# CheW-like domain (Hyellaceae): what the binding site asks of a minibinder

## The methionine edge and its surroundings

The most distinctive residue of this site is a methionine close to the end of the target chain. It sits exposed in a loop, and several binder side chains converge on it. The target is a CheW-like domain-containing protein from Hyellaceae; domains of this family typically act as adaptors in bacterial chemotaxis signalling. The binder is a small helical protein that lays two of its helices, 3 and 4, across the site.

Target sequence: MVIHQEYFTVELGSKITLGLPLNEMGIVAQFDLSNICTVPGVADFWYGVVNFKGSLLWILDSDRYFNLNLKHNELAQKLTAVVVKNRQFDSEKQVAIVTQQLKGIVAIEPSCYQPLADDAPPQLRQCCSNLAQIEAEAQTIYLLDPAALLQQLHQQSMLVST

Starting design: MNLKEKLEKLVDVQKKIENADDEDEIEDLIEEFKDVLKSFSDNPELKKYAEKVIKDLDDFPEDNYDKAADIAWGIIYILRFHLEFVLGIDDQ

Co-folded model of the target and the binder:
């Protein structure tokens, strides 16, 4: 029996392609920067929060969190983001990952999985399970582990922890 | 008062901010919220966080009063996240 995992792929800074497990993602949405509430005392990788249909949604500056190169720091008036969720985390702990570009859905066989490189950005190594290489892609795909991401973000959110 | 009770007080104030209808009421409730934050003095990390947040709330602009409830909600969840994921204090 052939088993495929489906991932929603997005492009981050530095041309990094991130794959989100389809069964652990929510919606894709756009948010006006002006509607994001800056929360005092939080780590600088948060844009802030949005009250989205009566629930609090945390907006992640993913390029800053993953230490990716920002070629030109012009913030668009609107941010495109993908909601990440996991069964162990309630709706108030959901995170929206800001993306540069949406790329589409891919099915990945386990034979395409590769270990993460030792020189990969540290937060990507901590929050991803594997790499995948697909012949049609010019780049490798970092396969997100949503539970690991949410755990790391919640541990690192308080600004004064150092 | 233990940390869970302090968080409950913050939640009570946040709910009052949600229901407030004028800016003077919101301003008074922000002061009440800051007063509860001052009670987080027993843990050095929480004390430093509370002091930082209080300082930031001292400069809270009036044009953000319509977002005050959501901002307070965010502060409460940062405290909950830290208690749960860093300090290991369960939510019983």
């Amino acid at each position: 029996m052939v088993i495929h995992q489906e991932y929603f792929t997005v492009e981050l800074g530095s041309k990094i392609t991130l794959g989100l497990p389809l069964n652990e993602m929510g919606i894709v949405a756009q948010f006006d920067l002006s509607n994001i509430c800056t929360v005092p005392g939080v780590a600088d990788f948060w844009y802030g929060v949005v009250n989205f249909k009566g629930s609090l949604l945390w907006i992640l500056d993913s390029d800053r969190y993953f230490n990716l190169n920002l070629k030109h720091n012009e913030l668009a008036q609107k941010l495109t983001a993908v909601v990440v969720k996991n069964r162990q985390f309630d709706s108030e702990k959901q995170v929206a990952i800001v993306t540069q570009q949406l790329k589409g859905i891919v099915a990945i066989e386990p034979s395409c999985y590769q270990p993460l490189a030792d020189d990969a950005p540290p937060q990507l190594r901590q929050c991803c399970s594997n790499l995948a290489q697909i012949e049609a892609e010019a780049q490798t795909i970092y396969l997100l582990d949503p539970a690991a991401l949410l755990q790391q973000l919640h541990q690192q959110s308080m600004l004064v922890s150092t | 008062m233990n940390l869970k009770e302090k968080l409950e007080k913050l939640v009570d104030v946040q709910k009052k901010i949600e229901n407030a209808d004028d800016e003077d009421e919101i301003e008074d409730l922000i002061e009440e919220f800051k007063d509860v934050l001052k009670s987080f003095s027993d843990n050095p990390e929480l004390k430093k966080y509370a002091e930082k947040v209080i300082k930031d709330l001292d400069d809270f602009p009036e044009d953000n009063y319509d977002k005050a409830a959501d901002i307070a909600w965010g502060i409460i969840y940062i405290l909950r996240f830290h208690l749960e994921f860093v300090l290991g204090i369960d939510d019983q």

That methionine is the target's Met158. In the starting design it is covered by the binder's Leu46, Tyr49, Ile78 and His82. Next to it lie the target's Pro40 loop, a strand surface with Val49, Leu56 and Trp58, and a helical patch with Phe89, Lys93 and His154. Binder helix 4 spans most of this.

Structures and outcomes alike are computed: each label below reflects how good an interface is predicted to be, not an affinity anyone has measured. Each design is compared with the parent, the best design up to that point.

## Helix 3 and the loop leading into it

One design carries Glu45→Lys, in the binder loop just before helix 3. It is predicted to destabilize the complex strongly. In the parent, Glu45 only grazes the target's Val160, and with Lys45 the model no longer places the binder reliably. The replacement reverses a charge, but so slight a contact does not explain so large a loss. The parent stays as it was.

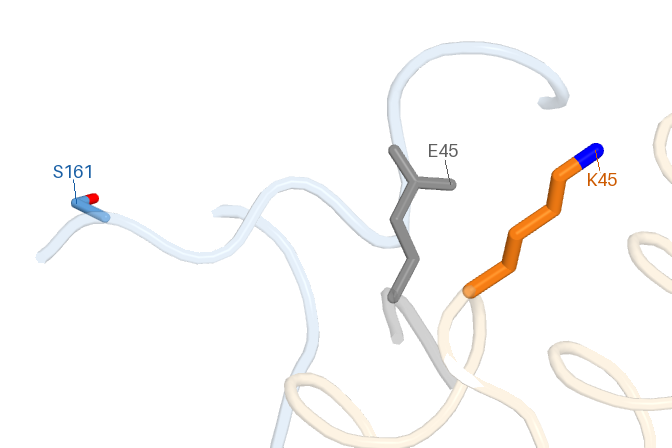
Close-up of Glu45→Lys near the target's Ser161, with the old side chain in gray, the new one in orange and the target in blue. These views use one predicted model apiece and draw its polar contacts as dashes; the text counts only contacts that most of the models share.

The next design makes the replacement Tyr49→Trp, in binder helix 3. It is predicted to be advantageous, and Trp49 is carried forward in the new parent. Tyr49 packs against the target's Gly41 and Met158; Trp49 keeps both and adds a side-chain hydrogen bond to the backbone of Gly41. A likely reason is that Trp offers a larger aromatic surface while keeping a polar group. Further along, the binder's Tyr77 gains contact with Trp58 and hydrogen bonds to the backbones of Glu92 and Lys93, while Phe81 loses Trp58 and Phe85 loses Gln155.

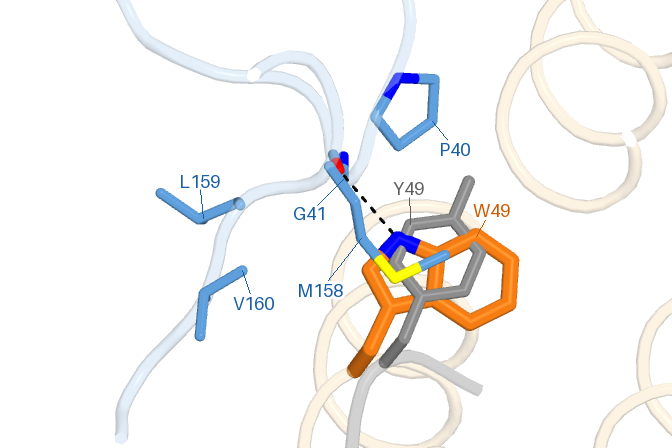
Close-up of Tyr49→Trp with the target's Pro40, Gly41, Met158, Leu159 and Val160.

## Across both helices

Lys48→Leu + Lys67→Arg pairs a position in binder helix 3 with one in helix 4. The pair is predicted to be tolerated, with essentially no change, and the parent is kept. Lys48 barely reaches the target's Ser161, and Leu48 makes no lasting contact. Lys67 hydrogen-bonds to the backbone of Ser34 and packs on Cys37; Arg67 does the same and also touches Asn35. Arg keeps the positive charge of Lys, which probably helps preserve this contact, though the two replacements are not separated.

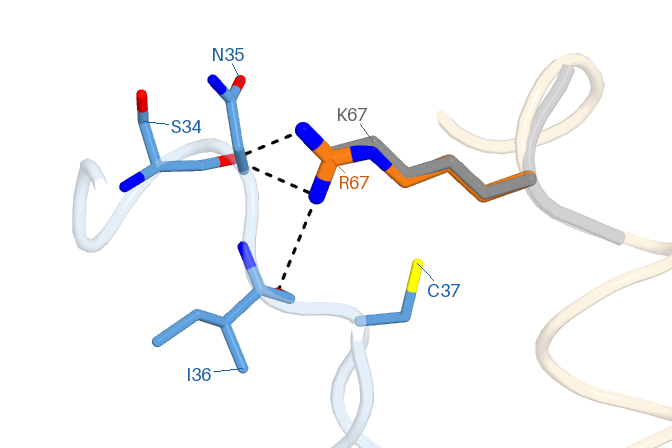
Close-up of Lys67→Arg with the target's Ser34, Asn35, Ile36 and Cys37.

Leu79→Asn + His82→Ser changes two positions in binder helix 4, on the side near Met158. This design is computed to be highly unfavorable, so the parent stands. His82 packs on Met158, whereas Leu79 only brushes it; after the change, no dependable pose remains to compare. Both new side chains are small and polar, which probably suits a methionine surface poorly. The design cannot say which replacement does the harm.

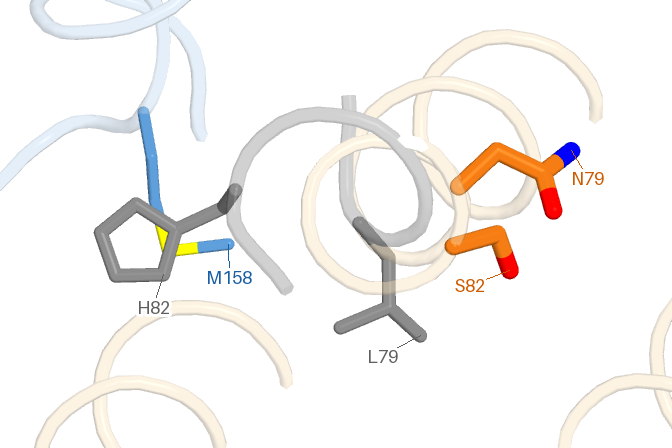
Close-up of Leu79→Asn and His82→Ser, laid onto the earlier design's pose, with the target's Met158.

## Helix 4 over the strands and the helical patch

Trp73→Tyr + Ile75→Val alters two neighbouring stretches of binder helix 4. It is predicted to be damaging, and the parent does not change. Trp73 lies over the target's Gly54, Ser55 and Leu56, but Tyr73 retains only Leu56. Val75 still packs on Pro40, as Ile75 did. The binder's Asp70 also loses its packing on Asn51. The smaller aromatic ring of Tyr may cover too little of the strand, although the pair leaves the share of each replacement open.

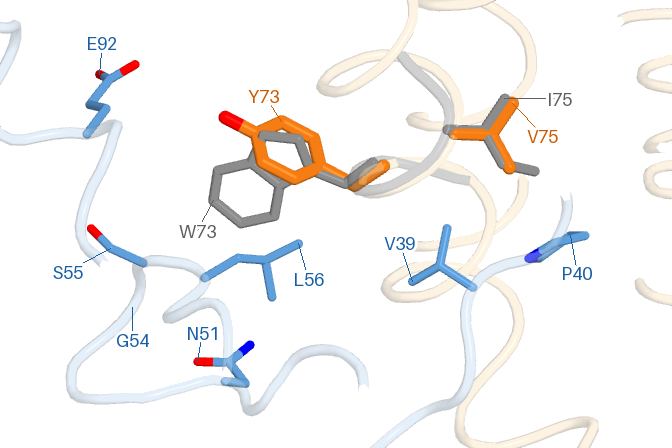
Close-up of Trp73→Tyr and Ile75→Val with the target's Val39, Pro40, Asn51, Gly54, Ser55, Leu56 and Glu92.

Phe81→Met + Phe85→Glu sits further along helix 4, over the target's helical patch. The design is predicted to destabilize the complex severely, and its parent remains in place. Phe81 packs on Glu92 and His154, and Phe85 on Phe89 and His154; the variant has no trustworthy pose. Both replacements remove an aromatic ring from a patch that itself contains aromatic residues, a plausible reason for the loss. Their effects are not separated.

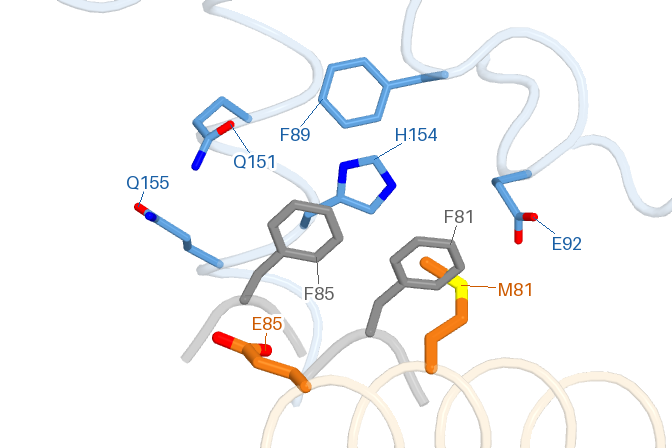
Close-up of Phe81→Met and Phe85→Glu, laid onto the earlier design's pose, with the target's Phe89, Glu92, Gln151, His154 and Gln155.

Lys67→Arg + Asp70→Leu works at the start of the helix 4 contact surface. Together they are predicted to stabilize the complex, and both are carried forward. Arg67 keeps the hydrogen bond to the Ser34 backbone and the packing on Cys37. Asp70 hydrogen-bonds to the target's Asn51 and packs on it and Leu56; Leu70 gives that up for Cys37, Val49, Val50 and Leu56. Burying a hydrophobic side chain among hydrophobic neighbours probably outweighs the lost hydrogen bond, though this pair alone does not prove that Leu70 brings the gain. Elsewhere, Tyr77 trades Trp58 and its two backbone hydrogen bonds for Leu56, Phe81 regains Trp58, and Trp73 reaches Glu92.

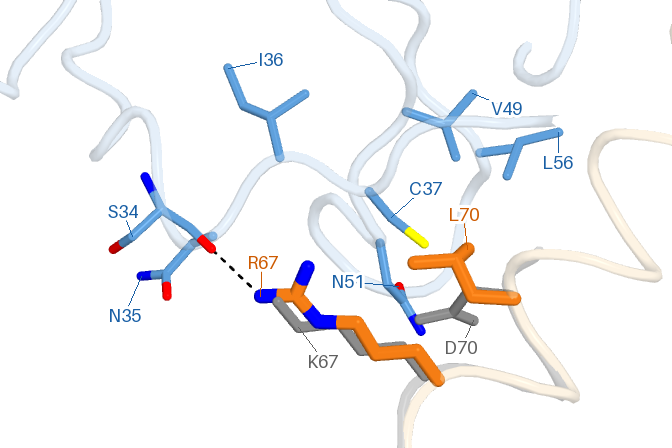
Close-up of Lys67→Arg and Asp70→Leu with the target's Ser34, Asn35, Ile36, Cys37, Val49, Asn51 and Leu56.

## The binder's outer positions and the strand contact

Glu45→Lys + Glu62→Thr combines the loop before helix 3 with the early part of helix 4. It is computed to be unfavorable, and the parent is retained. Neither position makes a lasting target contact before or after, so direct contacts do not explain the result. The differences appear elsewhere: the binder's Glu84 loses its salt bridge with the target's Lys93, Phe81 loses Trp58, and Phe85 loses Gln155. Tyr77 gains Trp58 and a hydrogen bond to His154.

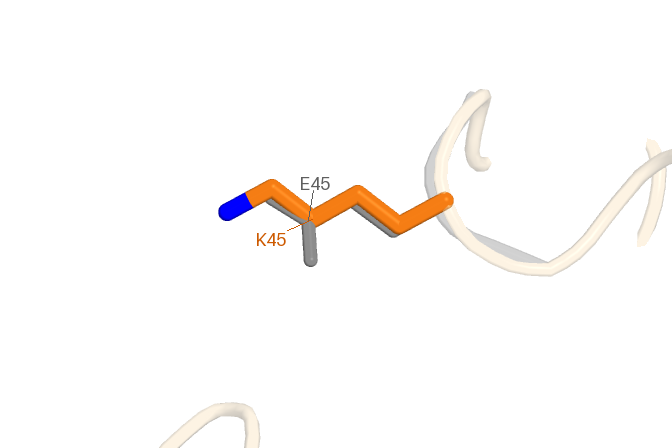
Close-up of Glu45→Lys, where no target residue is close enough to be drawn.

Leu70→Lys is a single replacement in helix 4. Its predicted effect is strongly damaging, so Leu70 stays in the parent. Leu70 packs on Cys37, Val49, Val50 and Leu56, while Lys70 keeps only Leu56. A charged side chain is probably costly against this largely hydrophobic surface. Trp73 also loses Glu92, and Phe81 loses Trp58. Because nothing else is replaced, this comparison isolates position 70 and shows a clear predicted preference for Leu over Lys.

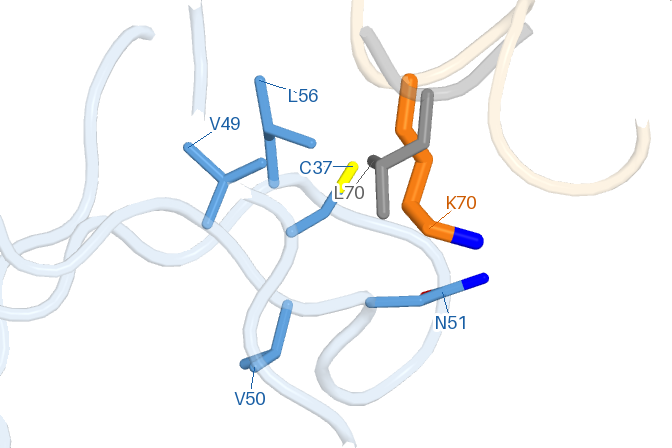
Close-up of Leu70→Lys with the target's Cys37, Val49, Val50, Asn51 and Leu56.

## Helix 4 beside Met158

His82→Asn tests one position facing Met158. It is predicted to destabilize the complex greatly, and the parent keeps His82. Asn82 still packs on Met158, so the local contact does not account for the size of the loss; Asn is smaller and lacks the aromatic ring, which may contribute. Around it, Phe81 loses Trp58 and Lys93, and Glu84 loses its salt bridge with Lys93. Tyr77 gains Trp58, Lys93 and a hydrogen bond to His154.

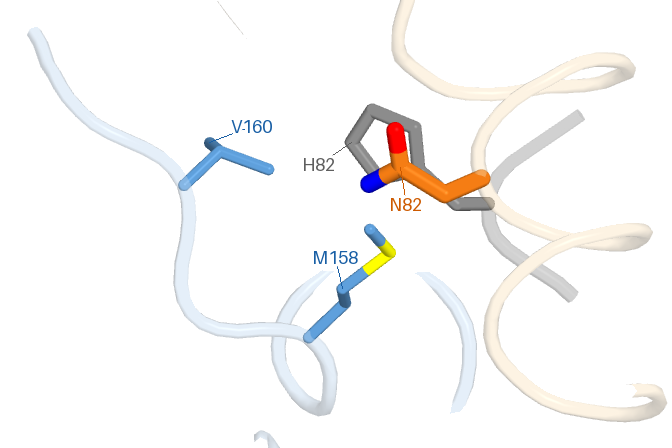
Close-up of His82→Asn with the target's Met158 and Val160.

Trp73→Tyr + Ile78→Met joins the strand contact to the center of the helix 4 surface. The design is predicted to be damaging, leaving the parent unchanged. Tyr73 holds Leu56 but loses Ser55 and Glu92, in keeping with its smaller ring. Met78 keeps all of Ile78's partners, Val42, Trp58, Ser157 and Met158, and adds Trp46. Trp49 gains Leu159 and Tyr77 gains Trp58, but Leu46 loses Met158, Phe81 loses Trp58, and the Glu84 salt bridge disappears. The cost cannot be assigned to one replacement.

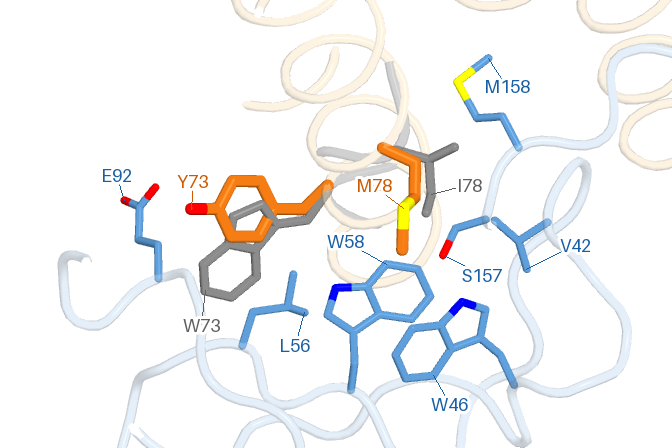
Close-up of Trp73→Tyr and Ile78→Met with the target's Val42, Trp46, Leu56, Trp58, Glu92, Ser157 and Met158.

Leu79→Tyr returns to the position that only brushes Met158. On its own it is computed to be very unfavorable, and Leu79 is kept. The variant gives no reliable pose, so its new contacts cannot be read. Tyr is bulkier and more polar than Leu, which may disturb the fit, but the faint target contact does not explain the loss.

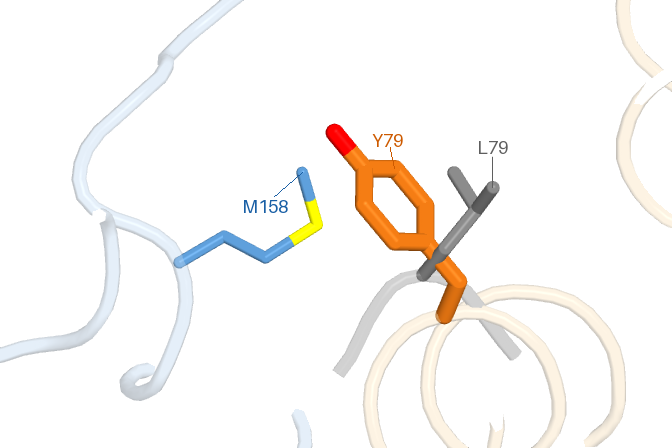
Close-up of Leu79→Tyr with the target's Met158.

Glu45→Lys + His82→Asn brings together two positions already seen. The combination is predicted to be severely damaging, and the parent holds. Lys45 barely meets Val160, and Asn82 again keeps Met158. Trp73 loses Glu92, Phe81 loses Trp58, and Glu84 loses its salt bridge with Lys93, while Tyr77 gains Lys93. Since His82→Asn alone is already strongly unfavorable, what Lys45 adds is unclear.

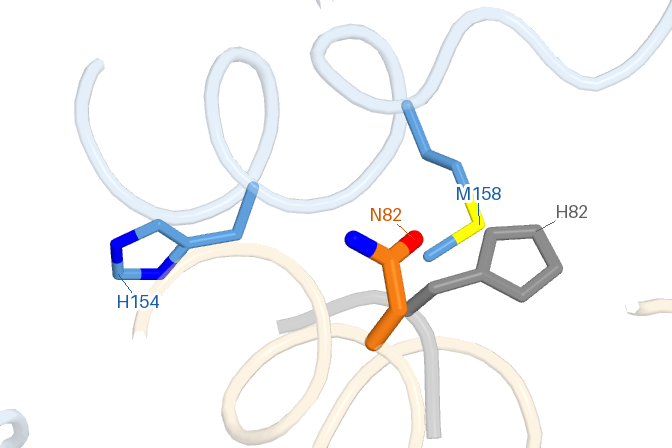
Close-up of His82→Asn with the target's His154 and Met158.

## The close approach and the far end of helix 4

Gly74→Val puts a side chain where binder helix 4 has none. It is predicted to destabilize the complex strongly, and Gly74 remains in the parent. Gly74 lightly touches Val39, Leu56 and Trp58; Val74 makes no lasting contact, and the whole binder shifts. Leu46 loses Met158, Trp49 loses its packing on Gly41, and Arg67 loses its hydrogen bond to the Ser34 backbone. The added bulk probably does not fit at this close approach.

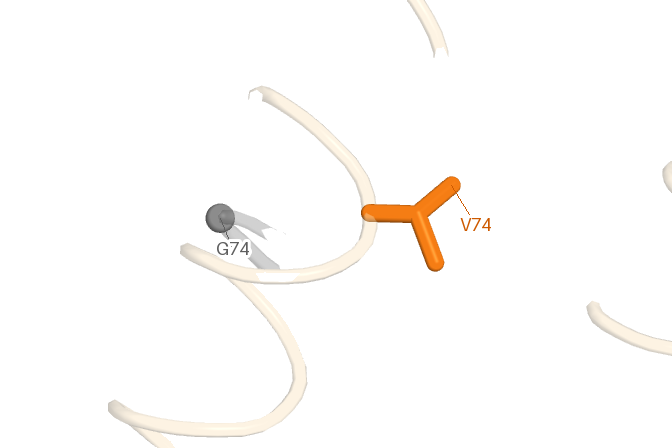
Close-up of Gly74→Val, with the old binder laid onto the new pose and no target residue close enough to be drawn.

Trp73→Tyr + Phe85→Arg spans the strand contact and the helical patch. The pair is computed to be highly unfavorable, and the parent is not replaced. Tyr73 again keeps only Leu56. Phe85 packs on Phe89, Lys93, Gln151, His154 and Gln155, but Arg85 barely touches Gln155. The loss of a broad aromatic surface is a likely contributor, though the two replacements remain unseparated. Leu46 loses Met158, Phe81 loses Trp58, and the Glu84 salt bridge is lost; Tyr77 gains Lys93 and Leu79 gains Met158.

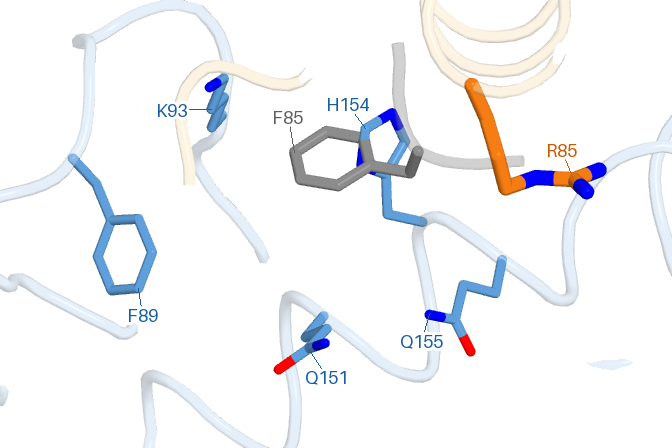
Close-up of Phe85→Arg with the target's Phe89, Lys93, Gln151, His154 and Gln155.

## The best design and what this target wants

The best design is the parent left standing, the starting design with Tyr49→Trp + Lys67→Arg + Asp70→Leu. It is predicted to be better than the start, with a confidently modelled interface.

Final design: MNLKEKLEKLVDVQKKIENADDEDEIEDLIEEFKDVLKSFSDNPELKKWAEKVIKDLDDFPEDNYDRAALIAWGIIYILRFHLEFVLGIDDQ

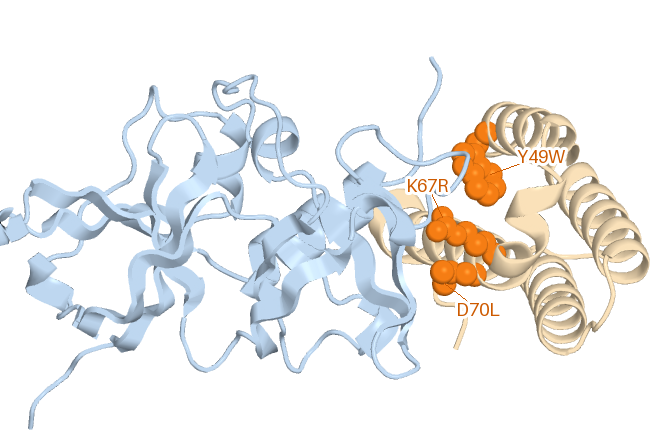
The whole final complex, with the target in pale blue, the binder in pale orange and the side chains that differ from the start as orange spheres.

The predictions favor a binder that covers the Met158 edge with hydrophobic and aromatic side chains. Trp at binder position 49 is the clearest gain there, and His82 is best kept: Asn is strongly unfavorable even though it still touches Met158. Leu79 also looks worth keeping, for reasons the target contacts do not reveal.

Over the strand, position 70 favors a hydrophobic side chain: Leu is strongly preferred to Lys and probably better than Asp. Position 67 accepts Lys or Arg, both able to bond to the Ser34 backbone. Gly74 should stay small. Trp73 appears valuable, since every design with Tyr there does worse, but always alongside another replacement.

Over the helical patch, the predictions favor keeping Phe81 and Phe85. Both Glu and Arg at position 85 occur in strongly unfavorable designs, which points to the lost aromatic surface rather than to one sign of charge, though neither was tried alone. Finally, Lys at position 45 is best avoided: alone it is predicted to be strongly damaging, even though Glu45 itself hardly meets the target.